Engineer: The target is bacterial large ribosomal subunit protein bL21: MYAVIQDRGKQYVVKPGDRLRVDLLPAEAGSEVVFDRVLLTGGDAGIAVGRPVVDGVSVRAKVVAERKEAKIIVFKKKRRKRMRRKQGHRQRMTEVEVVSIG

The starting nanobody, numbered sequentially, is: EVQLVESGGGTVQPGGSLRLSCEVSGTGLYFLARGWDRQAPGKQRELVATIILGIFLEYADSVKGRFAISRDKDKNTVYLEMNNLKPEDTAVYYCDVIYRYIDSEPWERSWGQGTQVTVSS

Predicted complex (target, then binder):
Amino acid sequence: MYAVIQDRGKQYVVKPGDRLRVDLLPAEAGSEVVFDRVLLTGGDAGIAVGRPVVDGVSVRAKVVAERKEAKIIVFKKKRRKRMRRKQGHRQRMTEVEVVSIG
Amino acid sequence: EVQLVESGGGTVQPGGSLRLSCEVSGTGLYFLARGWDRQAPGKQRELVATIILGIFLEYADSVKGRFAISRDKDKNTVYLEMNNLKPEDTAVYYCDVIYRYIDSEPWERSWGQGTQVTVSS
């Protein structure tokens, strides 16, 4: 069984046991999070589609860790003398492990 | 509303191959899923293959390794390559799309009229 979730404007296809990285959540490692915007579920029984979400279905996941993406290169040095901005941004993410769909 | 035009069905001997096409008419469409269902006589309709979000491929266990789903990069067309066909693949095959217009809210689901695939000796 799999689901498509929508979380803060992004969509993910998930199955139990998957690890995925989502935008940072205010949640500690080991805590549970619930994704309640499920657009679609699929499996042996076929596809159920949401209007806009599938009622009574959520995805439960466990927070694994906070992660940082690879460094984003910003071209501030090409305009250093006219415009200066210190750039060292790495996108902060939460890695979760999907526990169940249901 | 979209229109779905299926083609590529026919009669083939066991072990043969067919390619199904489904052309989805319309512009400004966003697809959640595009795929194929089938229904054999006296059986319930079942999912055969689907592409979800343009990147995730799901197949029925009975067709894995034999069927391949794909889509045209520049068109709203989805294909089903069917190889090593067996008598049990005999069914009406329906294009099955889940879509919305870019500025419209509810997802819509549409099926085509079906194309017959017959595998017989």

Analyst: All structures and effects here come from computational prediction, not measurement.

Engineer: Quick sanity check on Tyr30Ser, Thr50Arg and Leu53Ile in the binder: gain, loss, or wash?

Analyst: A predicted wash. Ile53 keeps leucine's contacts with target Gln11 and Val13 and adds Val4 and Tyr12, while Arg50 settles against target Ile47. But Ser30 loses tyrosine's hydrogen bond to target Gln11, so gains and losses may cancel. The starting design remains the baseline.

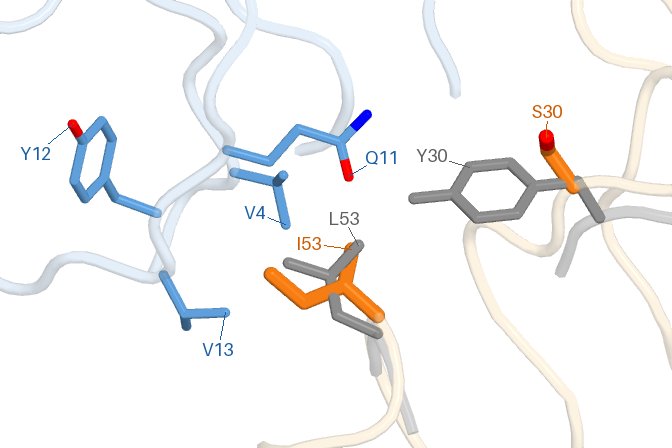
Leu53Ile and Tyr30Ser near target Val4, Gln11, Tyr12 and Val13, with old side chains gray, new ones orange and target residues blue. In every panel, a dashed line is a polar contact in that particular model; the text goes by what most predictions agree on, which may be fewer bonds.

Engineer: Would Leu32Asp with Phe56Ile make the binder better?

Analyst: Probably not; it looks far worse, with no reliable binding arrangement predicted. In CDR1, Leu32 rests against target Val4, Leu39 and Leu40, a greasy patch where burying aspartate's charge would be costly. In CDR2, Ile56 removes a ring that spans target Tyr2, Val13 and Lys15. Either could contribute.

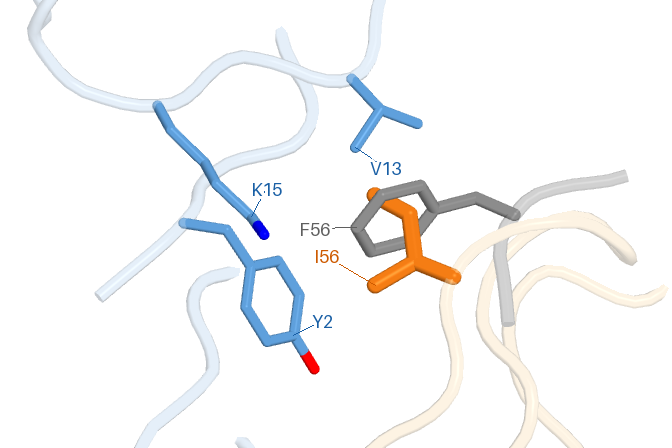
Phe56Ile beside target Tyr2, Val13 and Lys15.

Engineer: I'm tempted to drop the Leu32Phe, Ile98Val and Trp107Asp variant. Would that mean missing a better binder?

Analyst: No, drop it; predicted binding declines sharply, and the model cannot place the binder reliably. In CDR3, valine shortens the side chain touching target Val49, and aspartate puts a charge where tryptophan grazes target Leu39 and Val49. Phe32 adds bulk too, so the cause is unresolved.

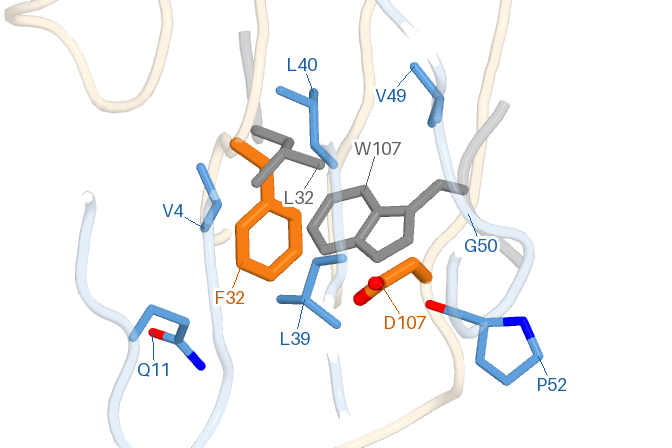
Leu32Phe and Trp107Asp near target Val4, Leu39, Leu40 and Val49.

Engineer: Tyr30Glu with Leu32Asn: good idea or bad idea for binding?

Analyst: Bad idea; predicted binding drops steeply, leaving no dependable complex. Glu30 replaces the tyrosine that hydrogen-bonds to target Gln11. Asn32 is about leucine's size but polar, probably a poor match for target Val4, Leu39 and Leu40.

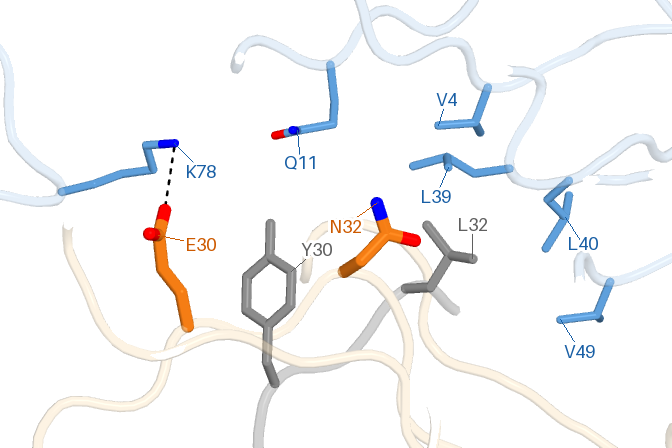
Leu32Asn and Tyr30Glu near target Val4, Gln11, Leu39 and Leu40.

Engineer: Can you tell me whether Phe31Ile, Glu58Asp and Trp107Leu together improve or worsen binding?

Analyst: They improve it, in the prediction. Leu107 nestles against target Leu39 and Val49, which tryptophan only skims, and binder Ile98 gains target Leu40 and Ile47, although binder Leu32 loses Leu40. Asp58 trades glutamate's salt bridge with target Lys15 for a hydrogen bond to target Tyr2. Residue 31 makes no lasting contact either way. A closer hydrophobic fit is a plausible reason, and all three substitutions enter the baseline.

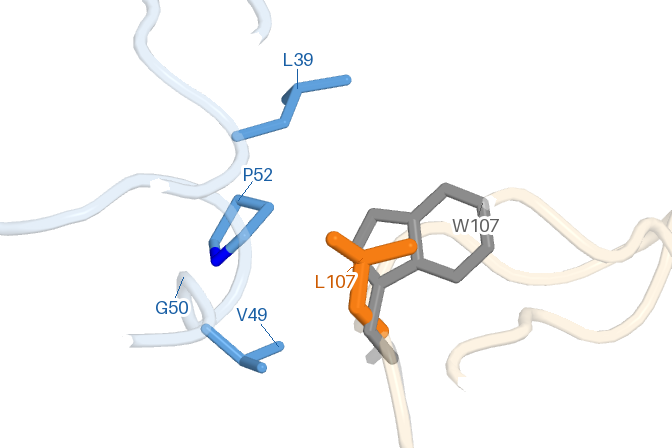
Trp107Leu beside target Leu39, Val49, Gly50 and Pro52.

Engineer: Do Leu53Val, Phe56Gln and Asp58Asn render the binder less effective?

Analyst: Yes, far less by prediction, with no trustworthy placement. Valine shortens a side chain that now reaches target Val4, Gln11, Tyr12 and Val13. Gln56 removes the ring beside target Tyr2, and Asn58 neutralizes that tyrosine's hydrogen-bond partner. Together they may loosen CDR2's hold.

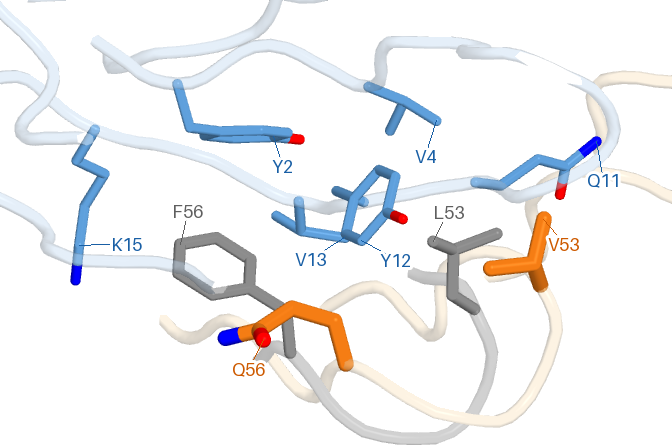
Leu53Val and Phe56Gln near target Tyr2, Val4, Gln11, Val13 and Lys15.

Engineer: Quick check on Ile52Leu, Glu105Val and Leu107Ser: gain, loss, or wash?

Analyst: A large predicted loss, with the binder's position uncertain. Ser107 offers little nonpolar surface to target Leu39 and Val49. Leu52 moves the branch point of a side chain fitted against target Tyr2 and Val13. Glu105 only brushes target Arg37 and Pro52, making its replacement a less obvious suspect.

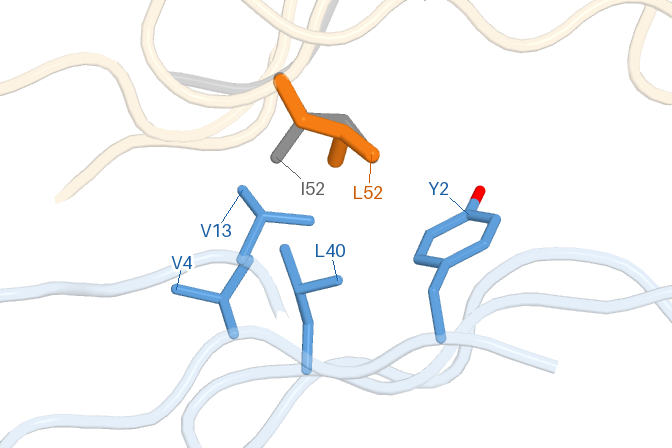
Ile52Leu among target Tyr2, Val4, Val13 and Leu40.

Engineer: Would Ile52Met with Ile98Val make the binder better?

Analyst: Probably not; it looks much worse, and no convincing complex emerges. Both stay hydrophobic, so shape may be the issue. Methionine is longer and unbranched beside target Tyr2 and Val13, while valine has less reach toward target Leu40, Ile47 and Val49.

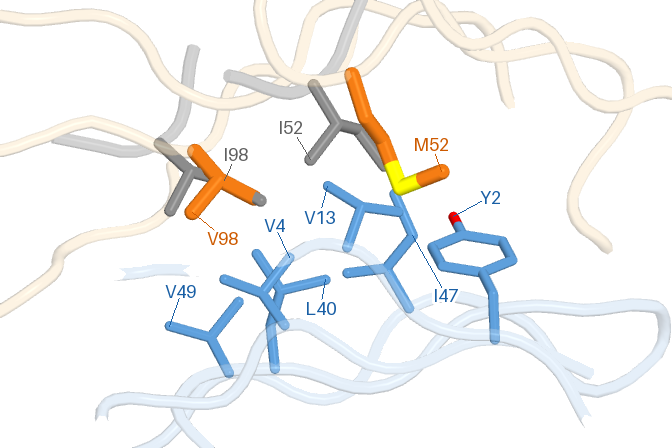
Ile52Met and Ile98Val near target Tyr2, Val13, Leu40, Ile47 and Val49.

Engineer: If I skip Tyr30Gly, Phe56Leu and Arg109Ala, do I miss a better binder?

Analyst: No; expected binding falls heavily, and the model finds no secure fit. Gly30 and Ala109 remove side chains that hydrogen-bond to target Gln11 and the backbone of target Ile47, respectively. Leu56 offers less surface to target Tyr2, Val13 and Lys15. The losses may add up.

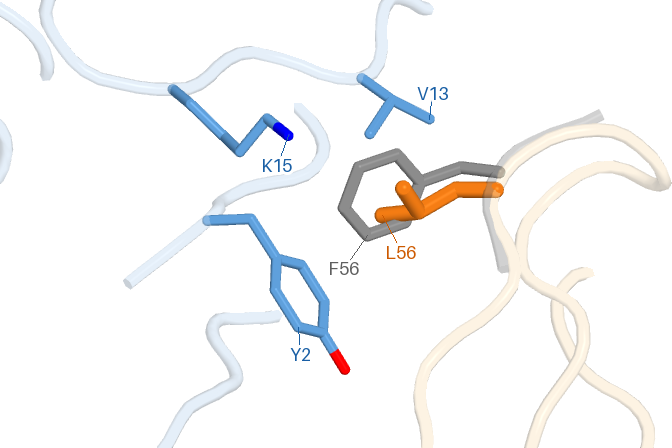
Phe56Leu beside target Tyr2, Val13 and Lys15.

Engineer: Tyr30Leu with Phe56Gln: good idea or bad idea?

Analyst: Bad idea; modelled binding drops. Leucine's side chain cannot hydrogen-bond to target Gln11 and makes no lasting contact. Gln56 keeps target Val13 but loses Tyr2 and Lys15. With no new contacts to compensate, the thinner interface probably explains it.

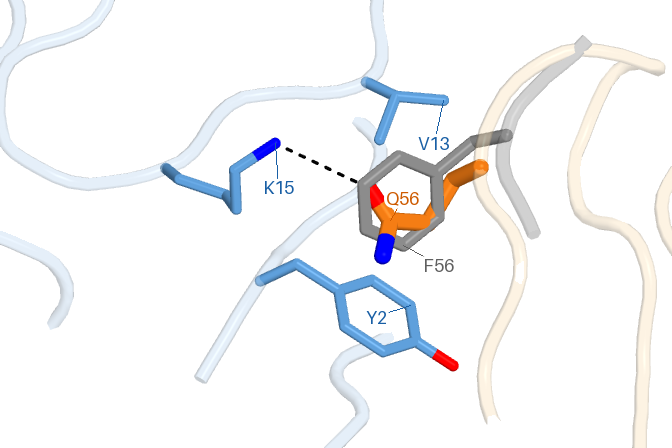
Phe56Gln beside target Tyr2, Val13 and Lys15.

Engineer: Do Leu53Ile, Leu107Tyr and Arg109Lys improve or worsen binding?

Analyst: They worsen it greatly in the model, which gives no reliable arrangement. Ile53 was tolerated earlier, so suspicion leans toward CDR3. Tyrosine may be too bulky for leucine's place against target Leu39 and Val49, and lysine may not reproduce arginine's bond to the backbone of target Ile47.

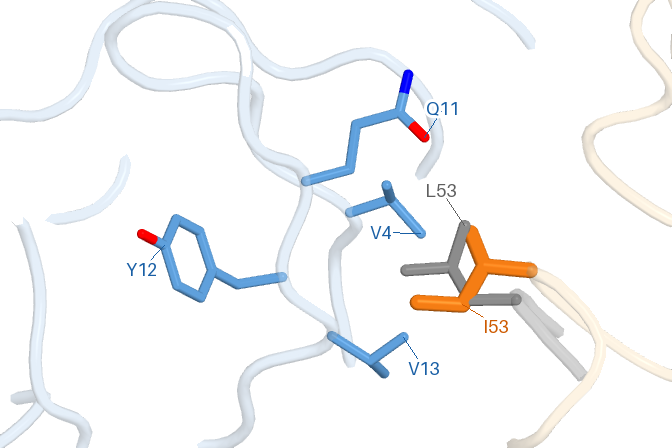
Leu53Ile beside target Val4, Gln11, Tyr12 and Val13.

Engineer: Do Tyr30Thr, Leu53Met and Phe56Glu render the binder less effective?

Analyst: No; it is predicted to be about equally effective. Thr30 and Glu56 lose steady contact with the target, and Met53 keeps only target Gln11 and Val13. However, binder Leu47, Ile55 and Leu57 pick up target Ile47, Val13 and Tyr2, respectively, which may compensate. So the rings at 30 and 56 appear dispensable in some settings. The baseline stays.

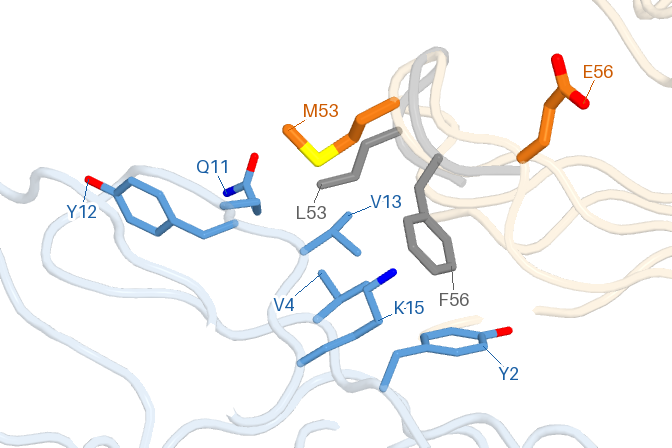
Leu53Met and Phe56Glu near target Tyr2, Gln11, Val13 and Lys15.

Engineer: Leu32Tyr, Thr50Ile and Phe56Arg: gain, loss, or wash?

Analyst: A wash, as modelled, so the baseline holds. Tyr32 keeps leucine's contact with target Leu39, and residue 50 still only skims target Tyr2 and Ile47. Arg56 forms a salt bridge with target Asp18, but loses target Tyr2 and sits near the like charge of target Lys15, perhaps offsetting the benefit.

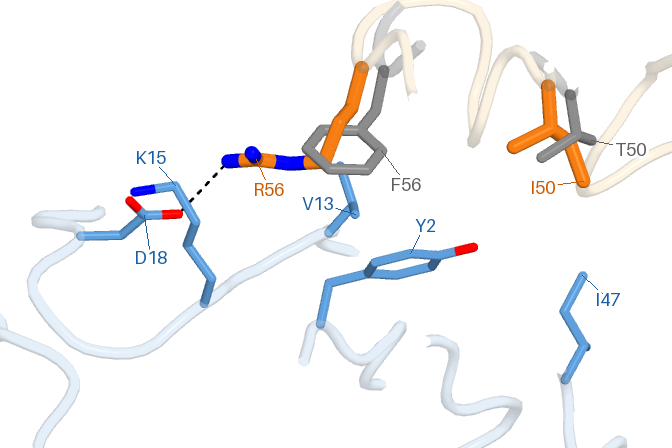
Phe56Arg and Thr50Ile near target Tyr2, Val13, Lys15, Asp18 and Ile47.

Engineer: Would Ile52Leu, Asp58Glu and Leu107Asp make the binder better?

Analyst: Probably not; it looks far worse, with no credible docking. Asp107 puts a charge against hydrophobic target Leu39 and Val49, and Leu52 again reshapes the contact with target Tyr2 and Val13. Glu58 merely restores the starting residue, so it seems a less likely cause.

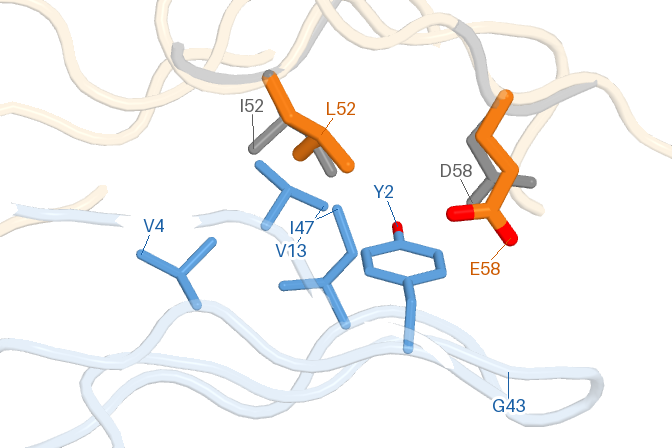
Ile52Leu and Asp58Glu, laid onto the baseline's pose, near target Tyr2, Val4, Val13 and Ile47.

Engineer: I'm tempted to drop Arg34Met with Ile52Val. Would I miss a better binder?

Analyst: Yes, keep it; it is predicted to bind better and becomes the baseline. Val52 retains target Tyr2 and Val13 with a smaller side chain, branched like isoleucine. Binder Leu47 and Ile55 gain target Ile47 and Val13, and binder Leu107 forms a backbone hydrogen bond with target Gly50, though binder Asp58 and Arg109 lose their hydrogen bonds. Valine may permit closer seating. Residue 34 has no steady contact before or after, but Met34 could help indirectly.

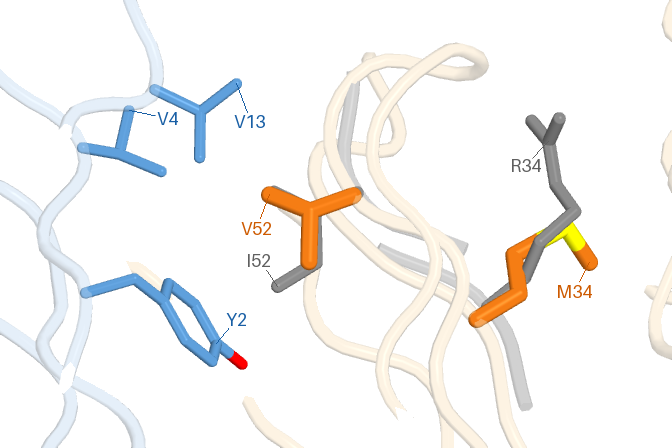
Ile52Val and Arg34Met, with target Tyr2, Val4 and Val13.

Engineer: Leu32Tyr, Ala33Leu and Phe56Tyr: good idea or bad idea?

Analyst: Good idea; predicted affinity rises, and all three join the baseline. Tyr56 preserves the ring's contacts with target Tyr2, Val13 and Lys15. Tyr32 keeps target Leu39 but loses Leu40, and Leu33 grazes target Tyr2 and Ile47, where alanine makes no steady contact. These small shifts don't clearly explain the gain.

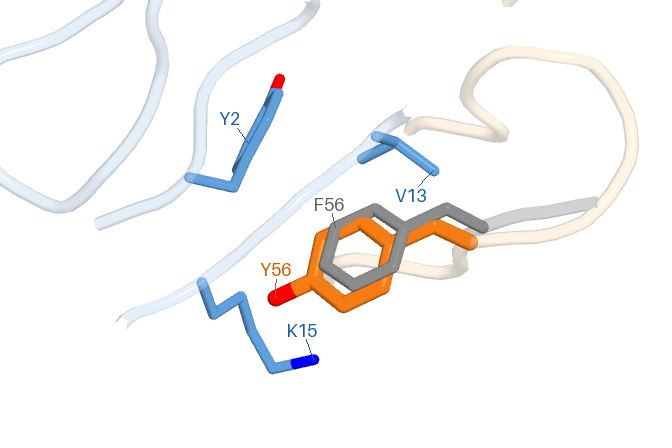
Phe56Tyr beside target Tyr2, Val13 and Lys15.

Engineer: Do Tyr32Trp, Ile55Gln and Asp58Met improve or worsen binding?

Analyst: They worsen it markedly, by prediction. Trp32 adds target Val4 and Gln11, and Met58 adds target Gly43 and Asp44. But Gln55 loses target Val13, the hydrogen bonds to target Gln11 and Gly50 disappear, and binder Asp61 nears the like charge of target Asp44. The extra bulk may displace a better fit.

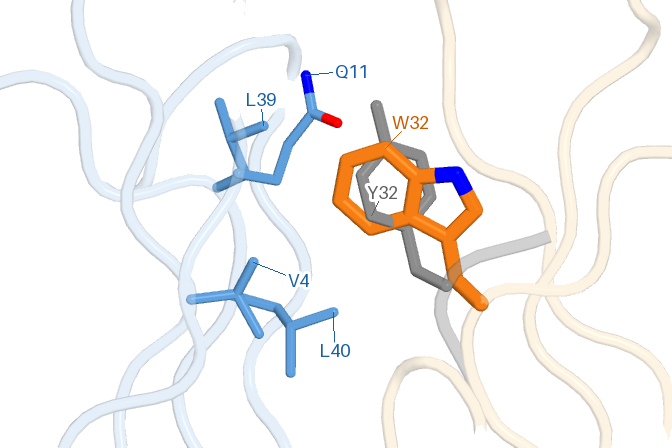
Tyr32Trp among target Val4, Gln11, Leu39 and Leu40.

Engineer: Do Tyr30Asn, Ile98Gly and Arg109Lys render the binder less effective?

Analyst: Yes, much less, the model suggests. Gly98 gives up isoleucine's contacts with target Leu40, Ile47 and Val49, probably leaving a gap. Asn30 loses target Gln11, and residue 109 shifts from target Ile47 to Val49.

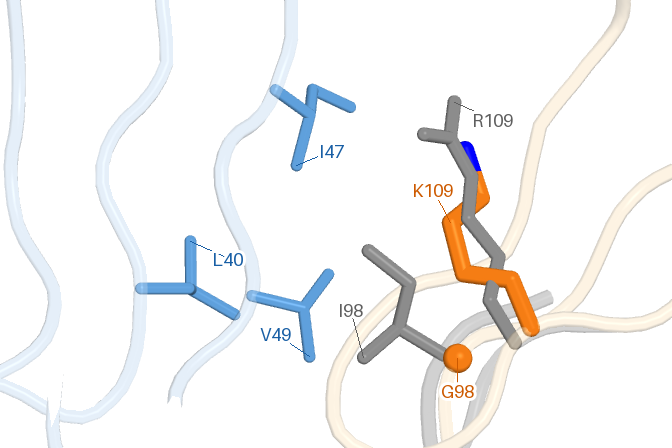
Ile98Gly and Arg109Lys near target Leu40, Ile47 and Val49.

Engineer: Which design comes out best overall?

Analyst: The baseline carrying Phe31Ile, Leu32Tyr, Ala33Leu, Arg34Met, Ile52Val, Phe56Tyr, Glu58Asp and Trp107Leu. It is predicted to bind far better than the start, with a confidently modelled interface.

Its sequence is: EVQLVESGGGTVQPGGSLRLSCEVSGTGLYIYLMGWDRQAPGKQRELVATIVLGIYLDYADSVKGRFAISRDKDKNTVYLEMNNLKPEDTAVYYCDVIYRYIDSEPLERSWGQGTQVTVSS

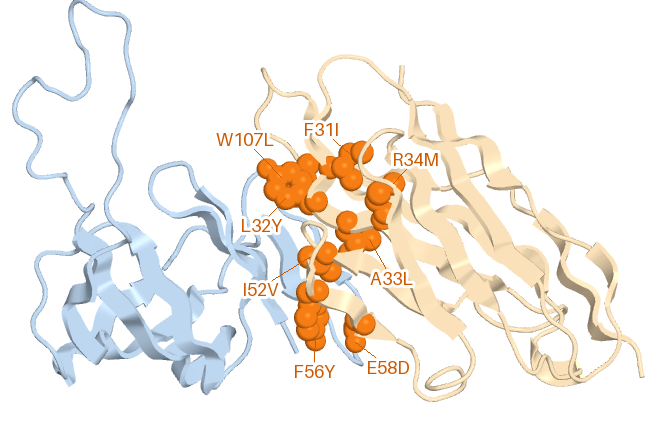
The final complex, with the target pale blue, the binder pale orange and side chains that differ from the start as orange spheres.

Engineer: What does this target want from a binder?

Analyst: The predictions favor well-fitted hydrophobic side chains on two patches of its strands. Around target Tyr2, Val4 and Val13, they favor a compact, branched Val52, with Leu53, Ile55 and an aromatic Tyr56, plus a short Asp58 beside target Tyr2. Around target Leu39, Leu40, Ile47 and Val49, they favor Ile98 and Leu107, supported by Tyr32, Arg109 and framework Leu47. Binder Tyr30 adds a hydrogen bond to target Gln11, though it and the ring at 56 are sometimes replaceable.

They disfavor leucine or methionine at binder position 52, shrinking 98, aspartate, serine or tyrosine at 107, and aspartate, asparagine, phenylalanine or tryptophan at 32. Since every variant combines substitutions, these preferences are inferences from patterns, with no single residue's effect isolated.